The target is UPF0102 protein E7016_06750 from Pseudomonadota, possibly represented here by a single domain.

Target sequence: MKSYDSGKYAELMARIYFRIKGYRILKKNHKGRLKMPAGEVDFIATKNKTVIFVEVKKRQTITKARYAIKPAQQKRIINAAKLFIKQNPCFQNYNIRFDAVLVQFPFKIVHILNAWQE

The site is a largely hydrophobic surface formed by the target's N-terminal helix and a strand near its C-terminus. The starting binder, a 77-residue minibinder, covers it with two helices and the long loop between them.

Starting design: QDEEKRAYIRMLRMLLRNVRRYLFRFYPPRPVLEDGDGYGPGDPRVEIVQFTREQARRFQKLVEEELERMLREAMAQ

This is the structural model for those sequences.
């Protein structure tokens, strides 16, 4: 029996927000797939010749959200992005962006563009 | 056991019943982040979610559709 995960809800809200803002979702993590070190990338989207790697964080409150993606996690996400581009050469000439989305249950969203860089 | 599943279904039903009320509480444009977050309101990287009325209606519709799908999947297991 599969365990139910409120993190799936936050990722869904973030993806709906991205679609409303005109992004196209390229790939998302799936439950039941092999967990990889790159599992820290919650979904990948594209807009305006840019590929965006998105990390979603669930928060109880956003007002004092002490949010930082730790350097080790940043590095893992950067490595996952390199692998994705290698496996998808059609994006080799695209800009790469790393975003964070903070979700306060149920519907409060903050989008941080270029939350970290290589 | 199935208690976790029943709690999840109750949560989805509550959200579906209340999506309009919750969503339109975020209609005011005022940002909720403070300067102490490292991504203050003046940071050009920060996009505080502010929906137009049309975007809010579309967001509501998509959220309702996904919640209904999630509920159907959970009940079918």
């Amino acid at each position: 029996m599969k365990s139910y995960d409120s993190g799936k809800y936050a990722e869904l809200m973030a993806r709906i927000y991205f679609r409303i803002k005109g992004y196209r979702i390229l790939k998302k993590n799936h439950k039941g797939r092999l967990k990889m070190p790159a599992g820290e990338v919650d979904f990948i989207a594209t807009k305006n010749k840019t590929v965006i790697f998105v990390e979603v964080k669930k928060r109880q409150t956003i007002t004092k959200a002490r949010y930082a993606i730790k350097p080790a996690q940043q590095k893992r996400i950067i490595n996952a992005a390199k692998l994705f581009i290698k496996q998808n050469p059609c994006f080799q000439n695209y800009n790469i962006r790393f975003d964070a989305v903070l979700v306060q249950f149920p519907f409060k969203i903050v989008h941080i563009l270029n939350a970290w860089q290589e | 056991q199935d208690e976790e599943k029943r709690a999840y279904i109750r949560m989805l039903r509550m959200l579906l019943r209340n999506v309009r009320r919750y969503l339109f509480r975020f209609y005011p444009p005022r940002p909720v982040l403070e300067d102490g977050d490292g991504y203050g309101p003046g940071d050009p990287r920060v996009e505080i979610v502010q929906f137009t009325r049309e975007q809010a209606r579309r967001f509501q519709k998509l959220v309702e559709e996904e919640l209904e799908r999630m509920l159907r999947e959970a009940m079918a297991q």

Binder helix 1 meets target Tyr4, Tyr9 and Phe105 to Lys108, while helix 2 lies along target Leu12, Met13, Ile16, Tyr17 and Ile20. The loop forms backbone hydrogen bonds with target His111 and Leu113. All structures and binding outcomes here are computed, with binding judged from the modelled interface rather than measured. Each mutant is made from and compared with the template, the best design up to that point. Substitutions are always in the binder, and target residues are identified as such.

With isoleucine in place of Leu15 and tyrosine in place of Gln55, predicted affinity falls. In the template, Leu15 sits against target Tyr9, Phe105 and Pro106, and Gln55 against target Ile20. A β-branched residue or a bulky ring may fit these helical positions poorly, but the mutant cannot be placed reliably on the target, and the two effects cannot be separated.

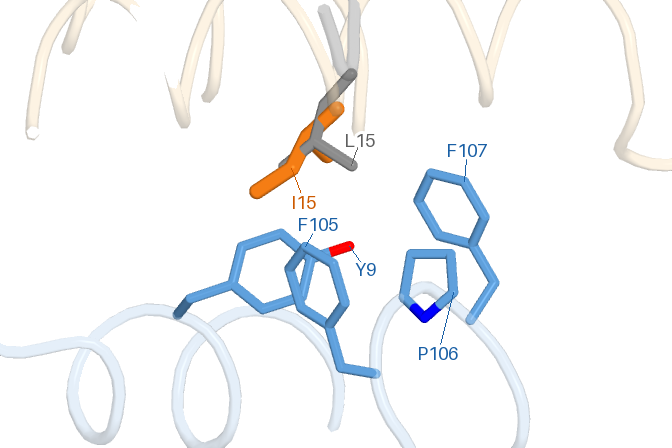
Isoleucine in place of Leu15, overlaid on the template's pose near target Tyr9, Phe105 and Pro106, with the old side chain gray, the new one orange and target residues blue. Throughout, dashed lines are the polar contacts of just the one model drawn; a bond that most other predictions lack is treated as absent in the text.

Histidine in place of Phe59 lowers predicted affinity. The phenylalanine in helix 2 contacts target Ile16, Tyr17, Ile20 and Ile109, bridging the target's helix and strand. Histidine keeps the helical contacts and adds a hydrogen bond to the backbone of target Met13, but it no longer reaches Ile109, and the binder shifts. The smaller, polar ring probably fills this hydrophobic pocket less well.

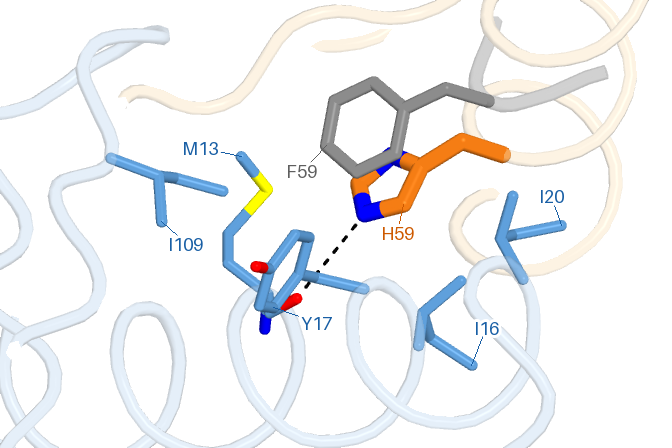
Histidine in place of Phe59, with target Met13, Ile16, Tyr17, Ile20 and Ile109.

Serine in place of Leu15, combined with tyrosine in place of Phe51, makes predicted affinity fall. Serine offers little surface to the target rings around position 15, and tyrosine adds a hydroxyl where the loop's Phe51 meets target Tyr17 and Lys21. Either could be costly, but no dependable binding geometry emerges to show which.

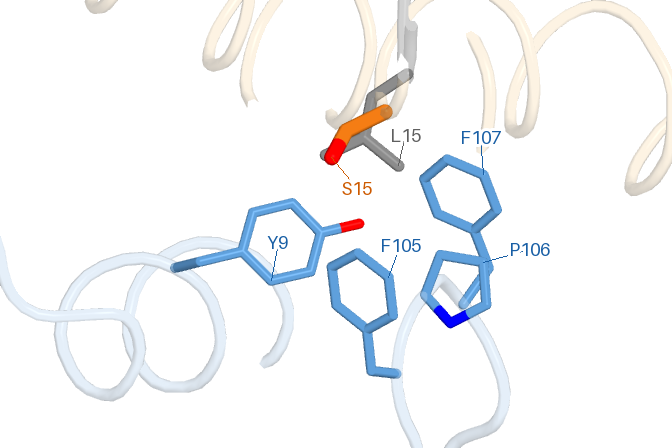
Serine in place of Leu15, overlaid on the template's pose near target Tyr9, Phe105 and Pro106.

For phenylalanine in place of Tyr39 and arginine in place of Glu66, predicted affinity is about unchanged. The loop ring stays on target Ile112, giving up a hydrogen bond to the backbone of target Ala115 and gaining contact with target Tyr67. In helix 2, arginine keeps target Leu12, loses Ile16 and brings a like charge near target Arg19. These changes may be minor or may offset each other.

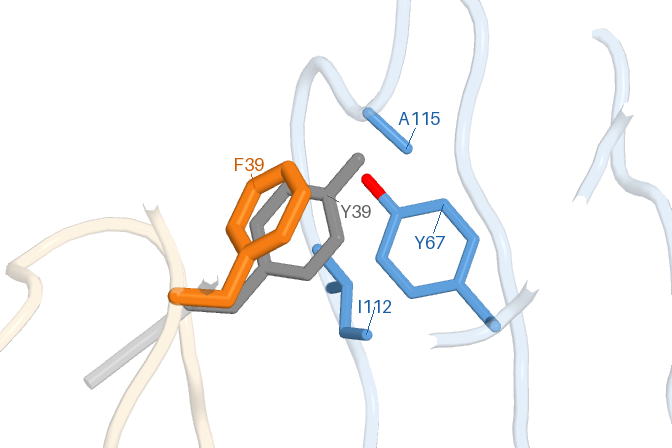
Phenylalanine in place of Tyr39, with target Tyr67, Ile112 and Ala115.

The next mutant has lysine in place of Leu15, methionine in place of Phe26 and tryptophan in place of Tyr39, and its predicted affinity holds roughly level. Lysine retains only target Tyr9, and methionine loses the contact with target Lys108. Tryptophan spreads over target Ala65, Arg66, Ile112 and Ala115, which may compensate. Leucine is thus not indispensable at position 15, at least in this combination.

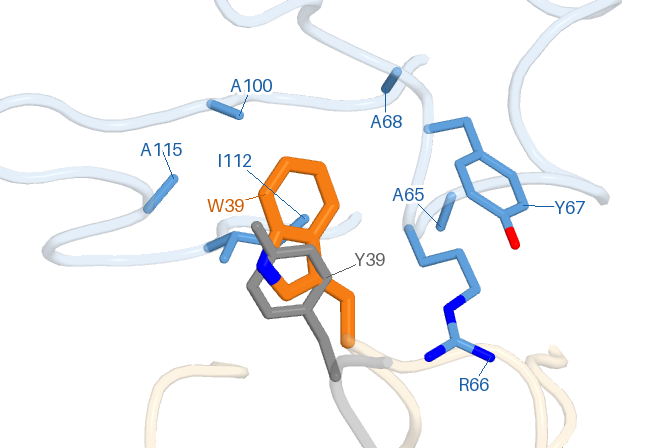
Tryptophan in place of Tyr39, with target Ala65, Arg66, Ile112 and Ala115 among the residues drawn.

Aspartate in place of Gln77 leaves predicted affinity much as it was. The binder's terminal glutamine has no persistent partner, whereas aspartate forms a salt bridge with target Lys2 and a hydrogen bond to target Tyr4. Polar contacts between chain ends probably contribute little because they are mobile and compete with water.

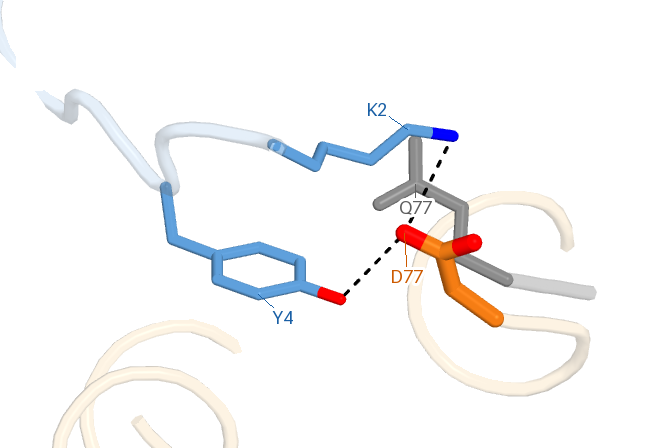
Aspartate in place of Gln77, with target Lys2 and Tyr4.

With glycine in place of Glu4 and asparagine in place of Glu47, predicted affinity hardly moves. Glycine removes only a glancing contact with target Ser3 and Tyr4. Asparagine preserves the backbone hydrogen bond to target His111 and the contact with target Leu113, as is reasonable for a pairing made through the main chain.

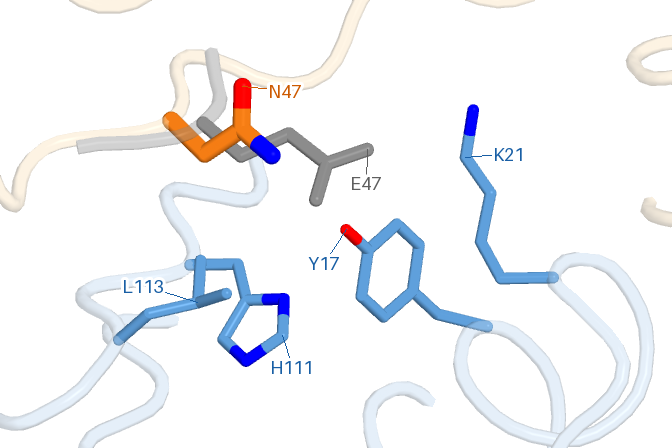
Asparagine in place of Glu47, with target Tyr17, Lys21, His111 and Leu113.

Tyrosine in place of Phe51 and leucine in place of Glu66 together lower predicted affinity. Leucine might seem suited to target Leu12 and Ile16, which Glu66 contacts, but the mutant's placement is too uncertain to interpret. Both mutants containing Tyr51 share this result, which casts suspicion on the hydroxyl without isolating it.

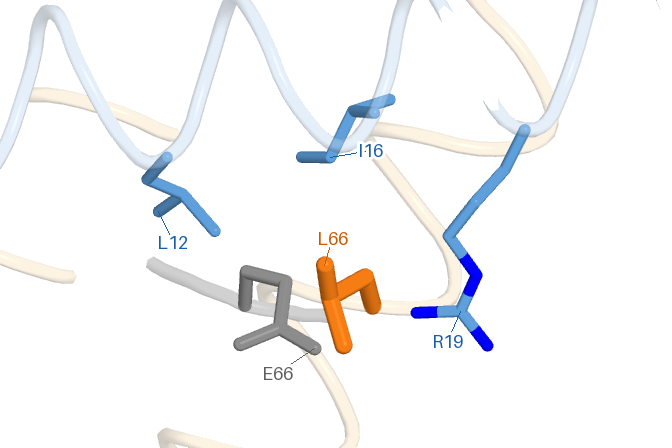
Leucine in place of Glu66, with target Leu12, Ile16 and Arg19.

With phenylalanine in place of both Tyr8 and Met14, predicted affinity rises, and this mutant becomes the template. Position 8 in helix 1 still rests against target Tyr4, now with a more hydrophobic ring, while position 14 loses its faint contact with target Phe105. The contacts do not explain the gain, and neither substitution can be credited alone.

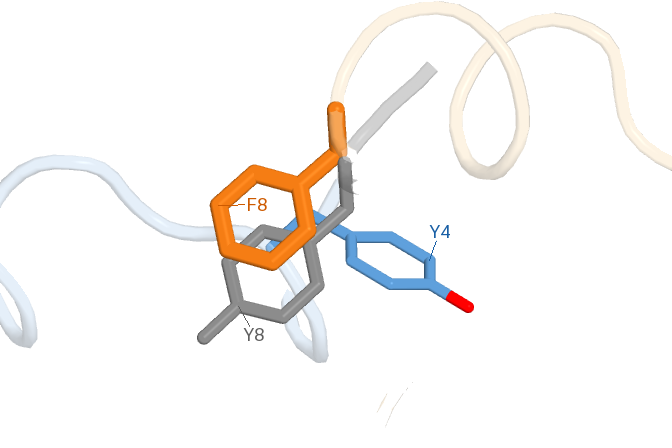
Phenylalanine in place of Tyr8, with target Tyr4.

Phenylalanine in place of Tyr39, this time alone, causes predicted affinity to fall. Tyr39 has no lasting target contact in the current template, and phenylalanine finds target Ile112. However, binder Tyr27 loses its hydrogen bond to the backbone of target Ile109. The new loop contact may come at the expense of a more useful one in helix 1.

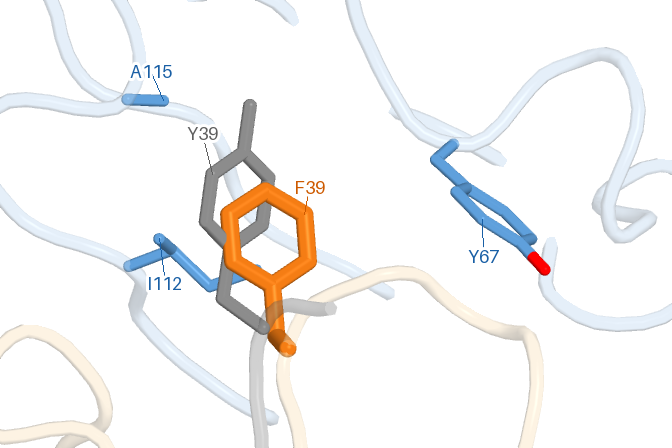
Phenylalanine in place of Tyr39, with target Tyr67, Ile112 and Ala115.

Arginine in place of Pro29 raises predicted affinity and is carried forward. Neither residue holds a contact with the target, although binder Val46 now reaches target Lys64. The effect is presumably indirect: removing proline at the end of helix 1 frees the backbone and may let the following loop settle differently.

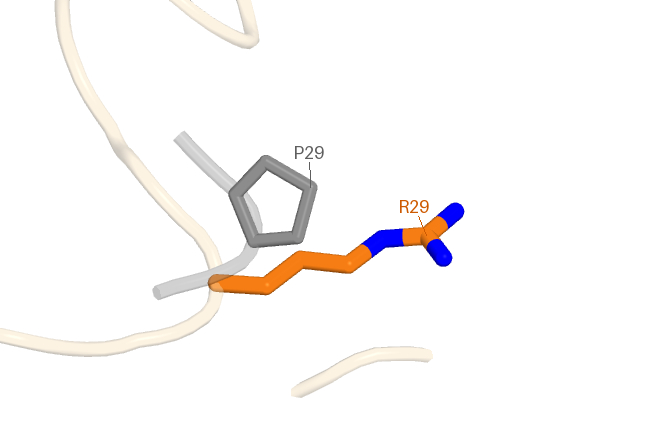
Arginine in place of Pro29, with no target residue near enough to be drawn.

When glutamate stands in place of Arg25 and leucine in place of Asp37, predicted affinity falls. Position 25 stays clear of the target, while leucine makes a new loop contact with target Ile62. The binder shifts, separating its Phe59 from target Phe107, Met70 from target Tyr9 and Val46 from target Lys64. The added hydrophobic contact apparently does not repay this rearrangement.

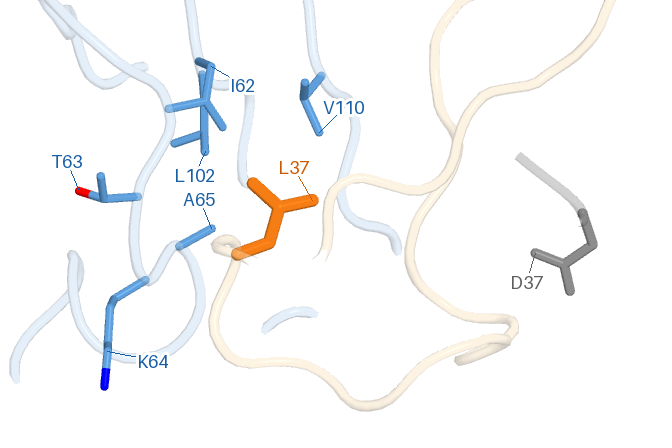
Leucine in place of Asp37, with the template overlaid on the new pose near target Ile62, Lys64, Leu102 and Val110.

Glutamine in place of Asn18 and alanine in place of Pro28 bring a rise in predicted affinity, and both enter the template. The longer glutamine just grazes target Phe107, and alanine, like the proline, stays off the target. Elsewhere, binder Phe14 meets target Phe105, Phe59 meets target Met13, and Asp37 forms a salt bridge with target Lys108, although some contacts with target Pro106 are lost. Both new residues favor helices more than the old ones, so a better-formed helix 1 is a plausible cause.

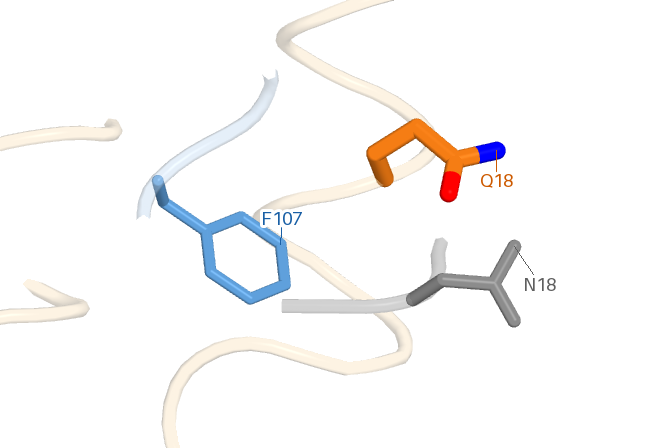
Glutamine in place of Asn18, with target Phe107.

With isoleucine in place of Tyr39 and tyrosine in place of Leu67, predicted affinity falls sharply. In this template, Tyr39 contacts target Ile62, Arg66 and Leu102 and hydrogen-bonds to the Arg66 backbone; isoleucine instead lies by target Ile112 and Ala115. In helix 2, tyrosine loses the contact that Leu67 makes with target Tyr9. The binder moves, its Leu15 leaves target Phe105 and Pro106, and the Asp37 salt bridge breaks. Either substitution could drive this displacement.

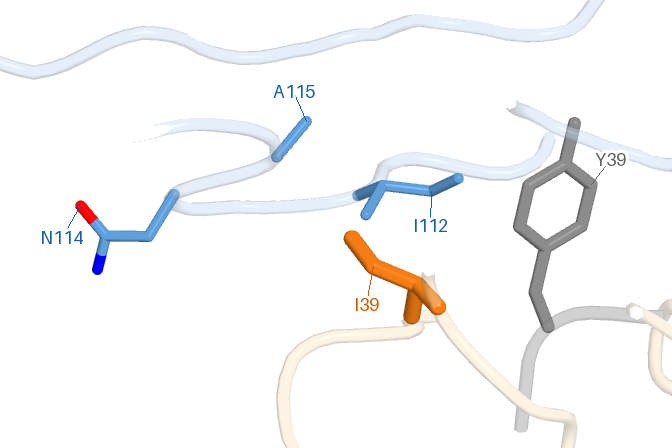
Isoleucine in place of Tyr39, with the template overlaid on the new pose near target Ile112, Asn114 and Ala115.

For leucine in place of Phe24, glutamate in place of Arg25 and glutamate in place of Gly38, predicted affinity rises, giving a new template. None of the new side chains engages the target steadily, but the binder repositions. Its Val49 gains a backbone hydrogen bond with target Ile109 and contact with target Val110, and Gln18 reaches target Pro106. The Asp37 salt bridge, the Phe14 contact and the backbone bond from Arg45 to target Leu113 all disappear. The gain may reflect better pairing of the loop with the target strand, or added negative charge facing a basic target.

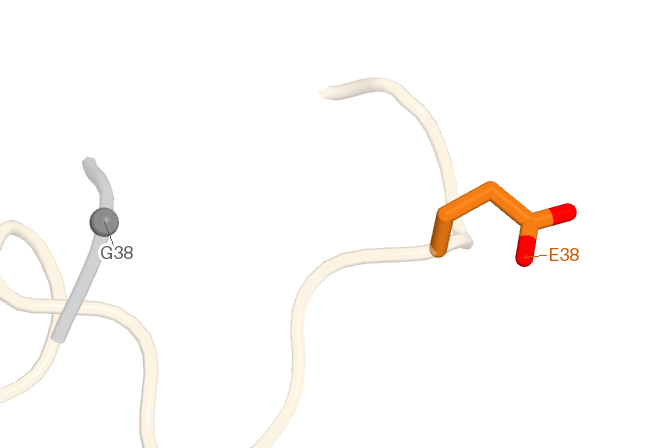
Glutamate in place of Gly38, with the template overlaid on the new pose and no target residue near enough to be drawn.

Leucine in place of Asp37, together with arginine in place of Gln55, produces a large fall in predicted affinity. Leucine only brushes target Lys108. Arginine keeps the contact with target Ile20, but replaces the glutamine's hydrogen bond to target Lys21 with a nearby like charge. The binder shifts, and its Leu15 and Gln18 leave target Pro106. Repulsion is a likely contributor, though Leu37 also appears in an earlier mutant with lower predicted affinity.

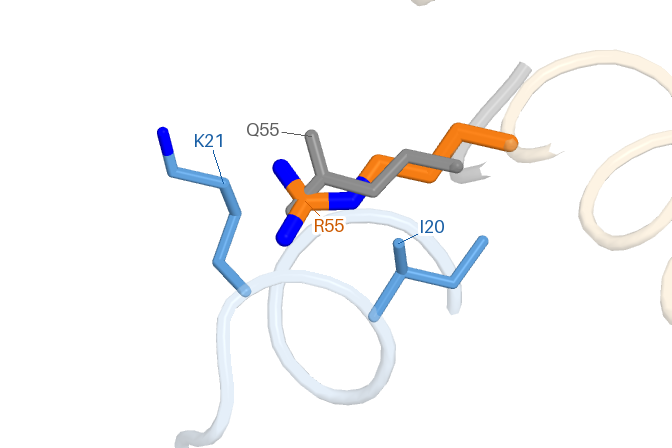
Arginine in place of Gln55, with target Ile20 and Lys21.

With arginine in place of Lys5 and phenylalanine in place of Tyr39, predicted affinity stays about the same. Arginine lies against target Tyr4 as lysine does. Tyr39 is again disengaged in this template, and phenylalanine merely skims target Ile62. The effect of position 39 seems to depend on how the surrounding loop is arranged.

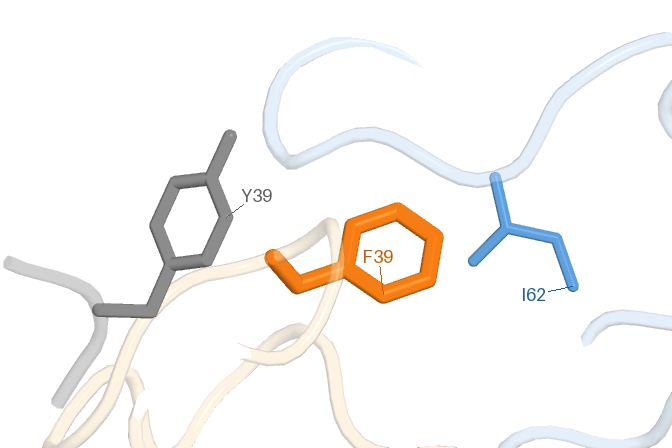
Phenylalanine in place of Tyr39, with the template overlaid on the new pose near target Ile62.

Aspartate in place of Gln77, tried on the current template, gives no clear change in predicted affinity. Glutamine already touches target Lys2, and aspartate adds a salt bridge to it and a hydrogen bond to target Tyr4. As before, these peripheral bonds appear to be worth little.

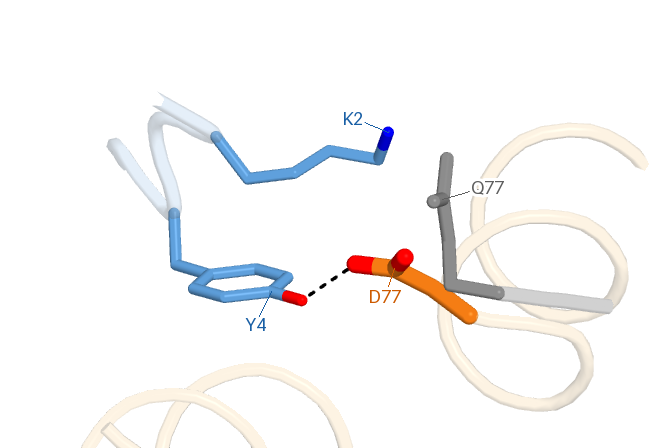
Aspartate in place of Gln77, with target Lys2 and Tyr4.

With tryptophan in place of Tyr27, predicted affinity falls steeply. The tyrosine hydrogen-bonds to the backbone of target Phe107 and Ile109, whereas tryptophan only lies against these residues. The binder shifts, parting its Tyr22 from target Phe107 and Val49 from target Val110. The bulkier ring, lacking the hydroxyl, probably cannot anchor helix 1 to the edge of the strand.

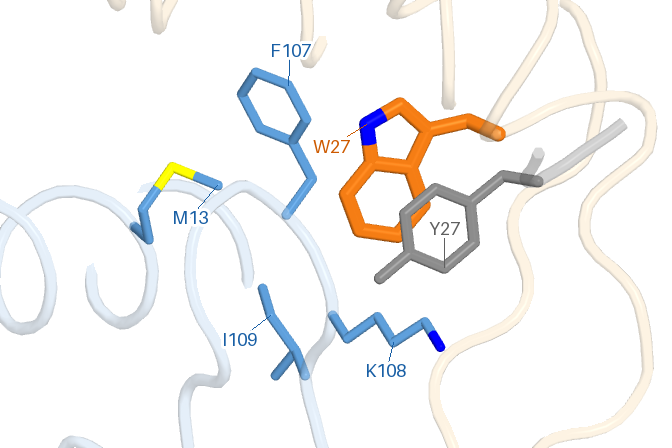
Tryptophan in place of Tyr27, with target Met13, Phe107, Lys108 and Ile109.

The best design overall carries Phe8, Phe14, Gln18, Leu24, Glu25, Ala28, Arg29 and Glu38. Its predicted affinity is far above that of the starting design, and its interface is modelled with confidence.

Final design: QDEEKRAFIRMLRFLLRQVRRYLLEFYARRPVLEDGDEYGPGDPRVEIVQFTREQARRFQKLVEEELERMLREAMAQ

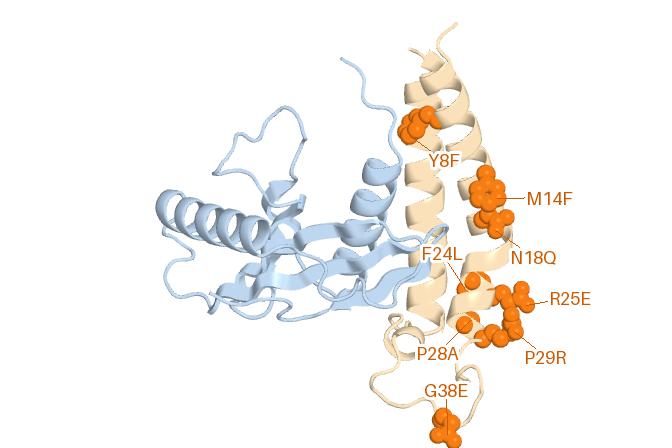
The final complex, with the target pale blue, the binder pale orange and side chains that differ from the start as orange spheres.

For this target, the predictions favor a hydrophobic core with precise hydrogen bonds to the strand. The best-supported binder residues are Phe59, in the pocket around target Ile16, Tyr17, Ile20 and Ile109, and Tyr27, bonded to the strand backbone. Val49 pairs with the same strand, and Phe51 and a neutral, polar Gln55 meet target Ile20 and Lys21. Nonpolar or aromatic side chains at 8, 15, 22 and 26 cover target Tyr4, Tyr9 and Phe105 to Lys108, while those at 62, 63, 67 and 70 line the target helix, though none of these is tested alone.

The predicted gains come mostly from substitutions with little direct target contact, including removal of the prolines at the end of helix 1, whereas a terminal salt bridge adds little. The predictions disfavor a polar ring at 59 and tryptophan at 27. On weaker evidence from combined substitutions, they also argue against tyrosine at 51, positive charge beside target Lys21, and hydrophobic loop contacts gained at the cost of displacing the helices.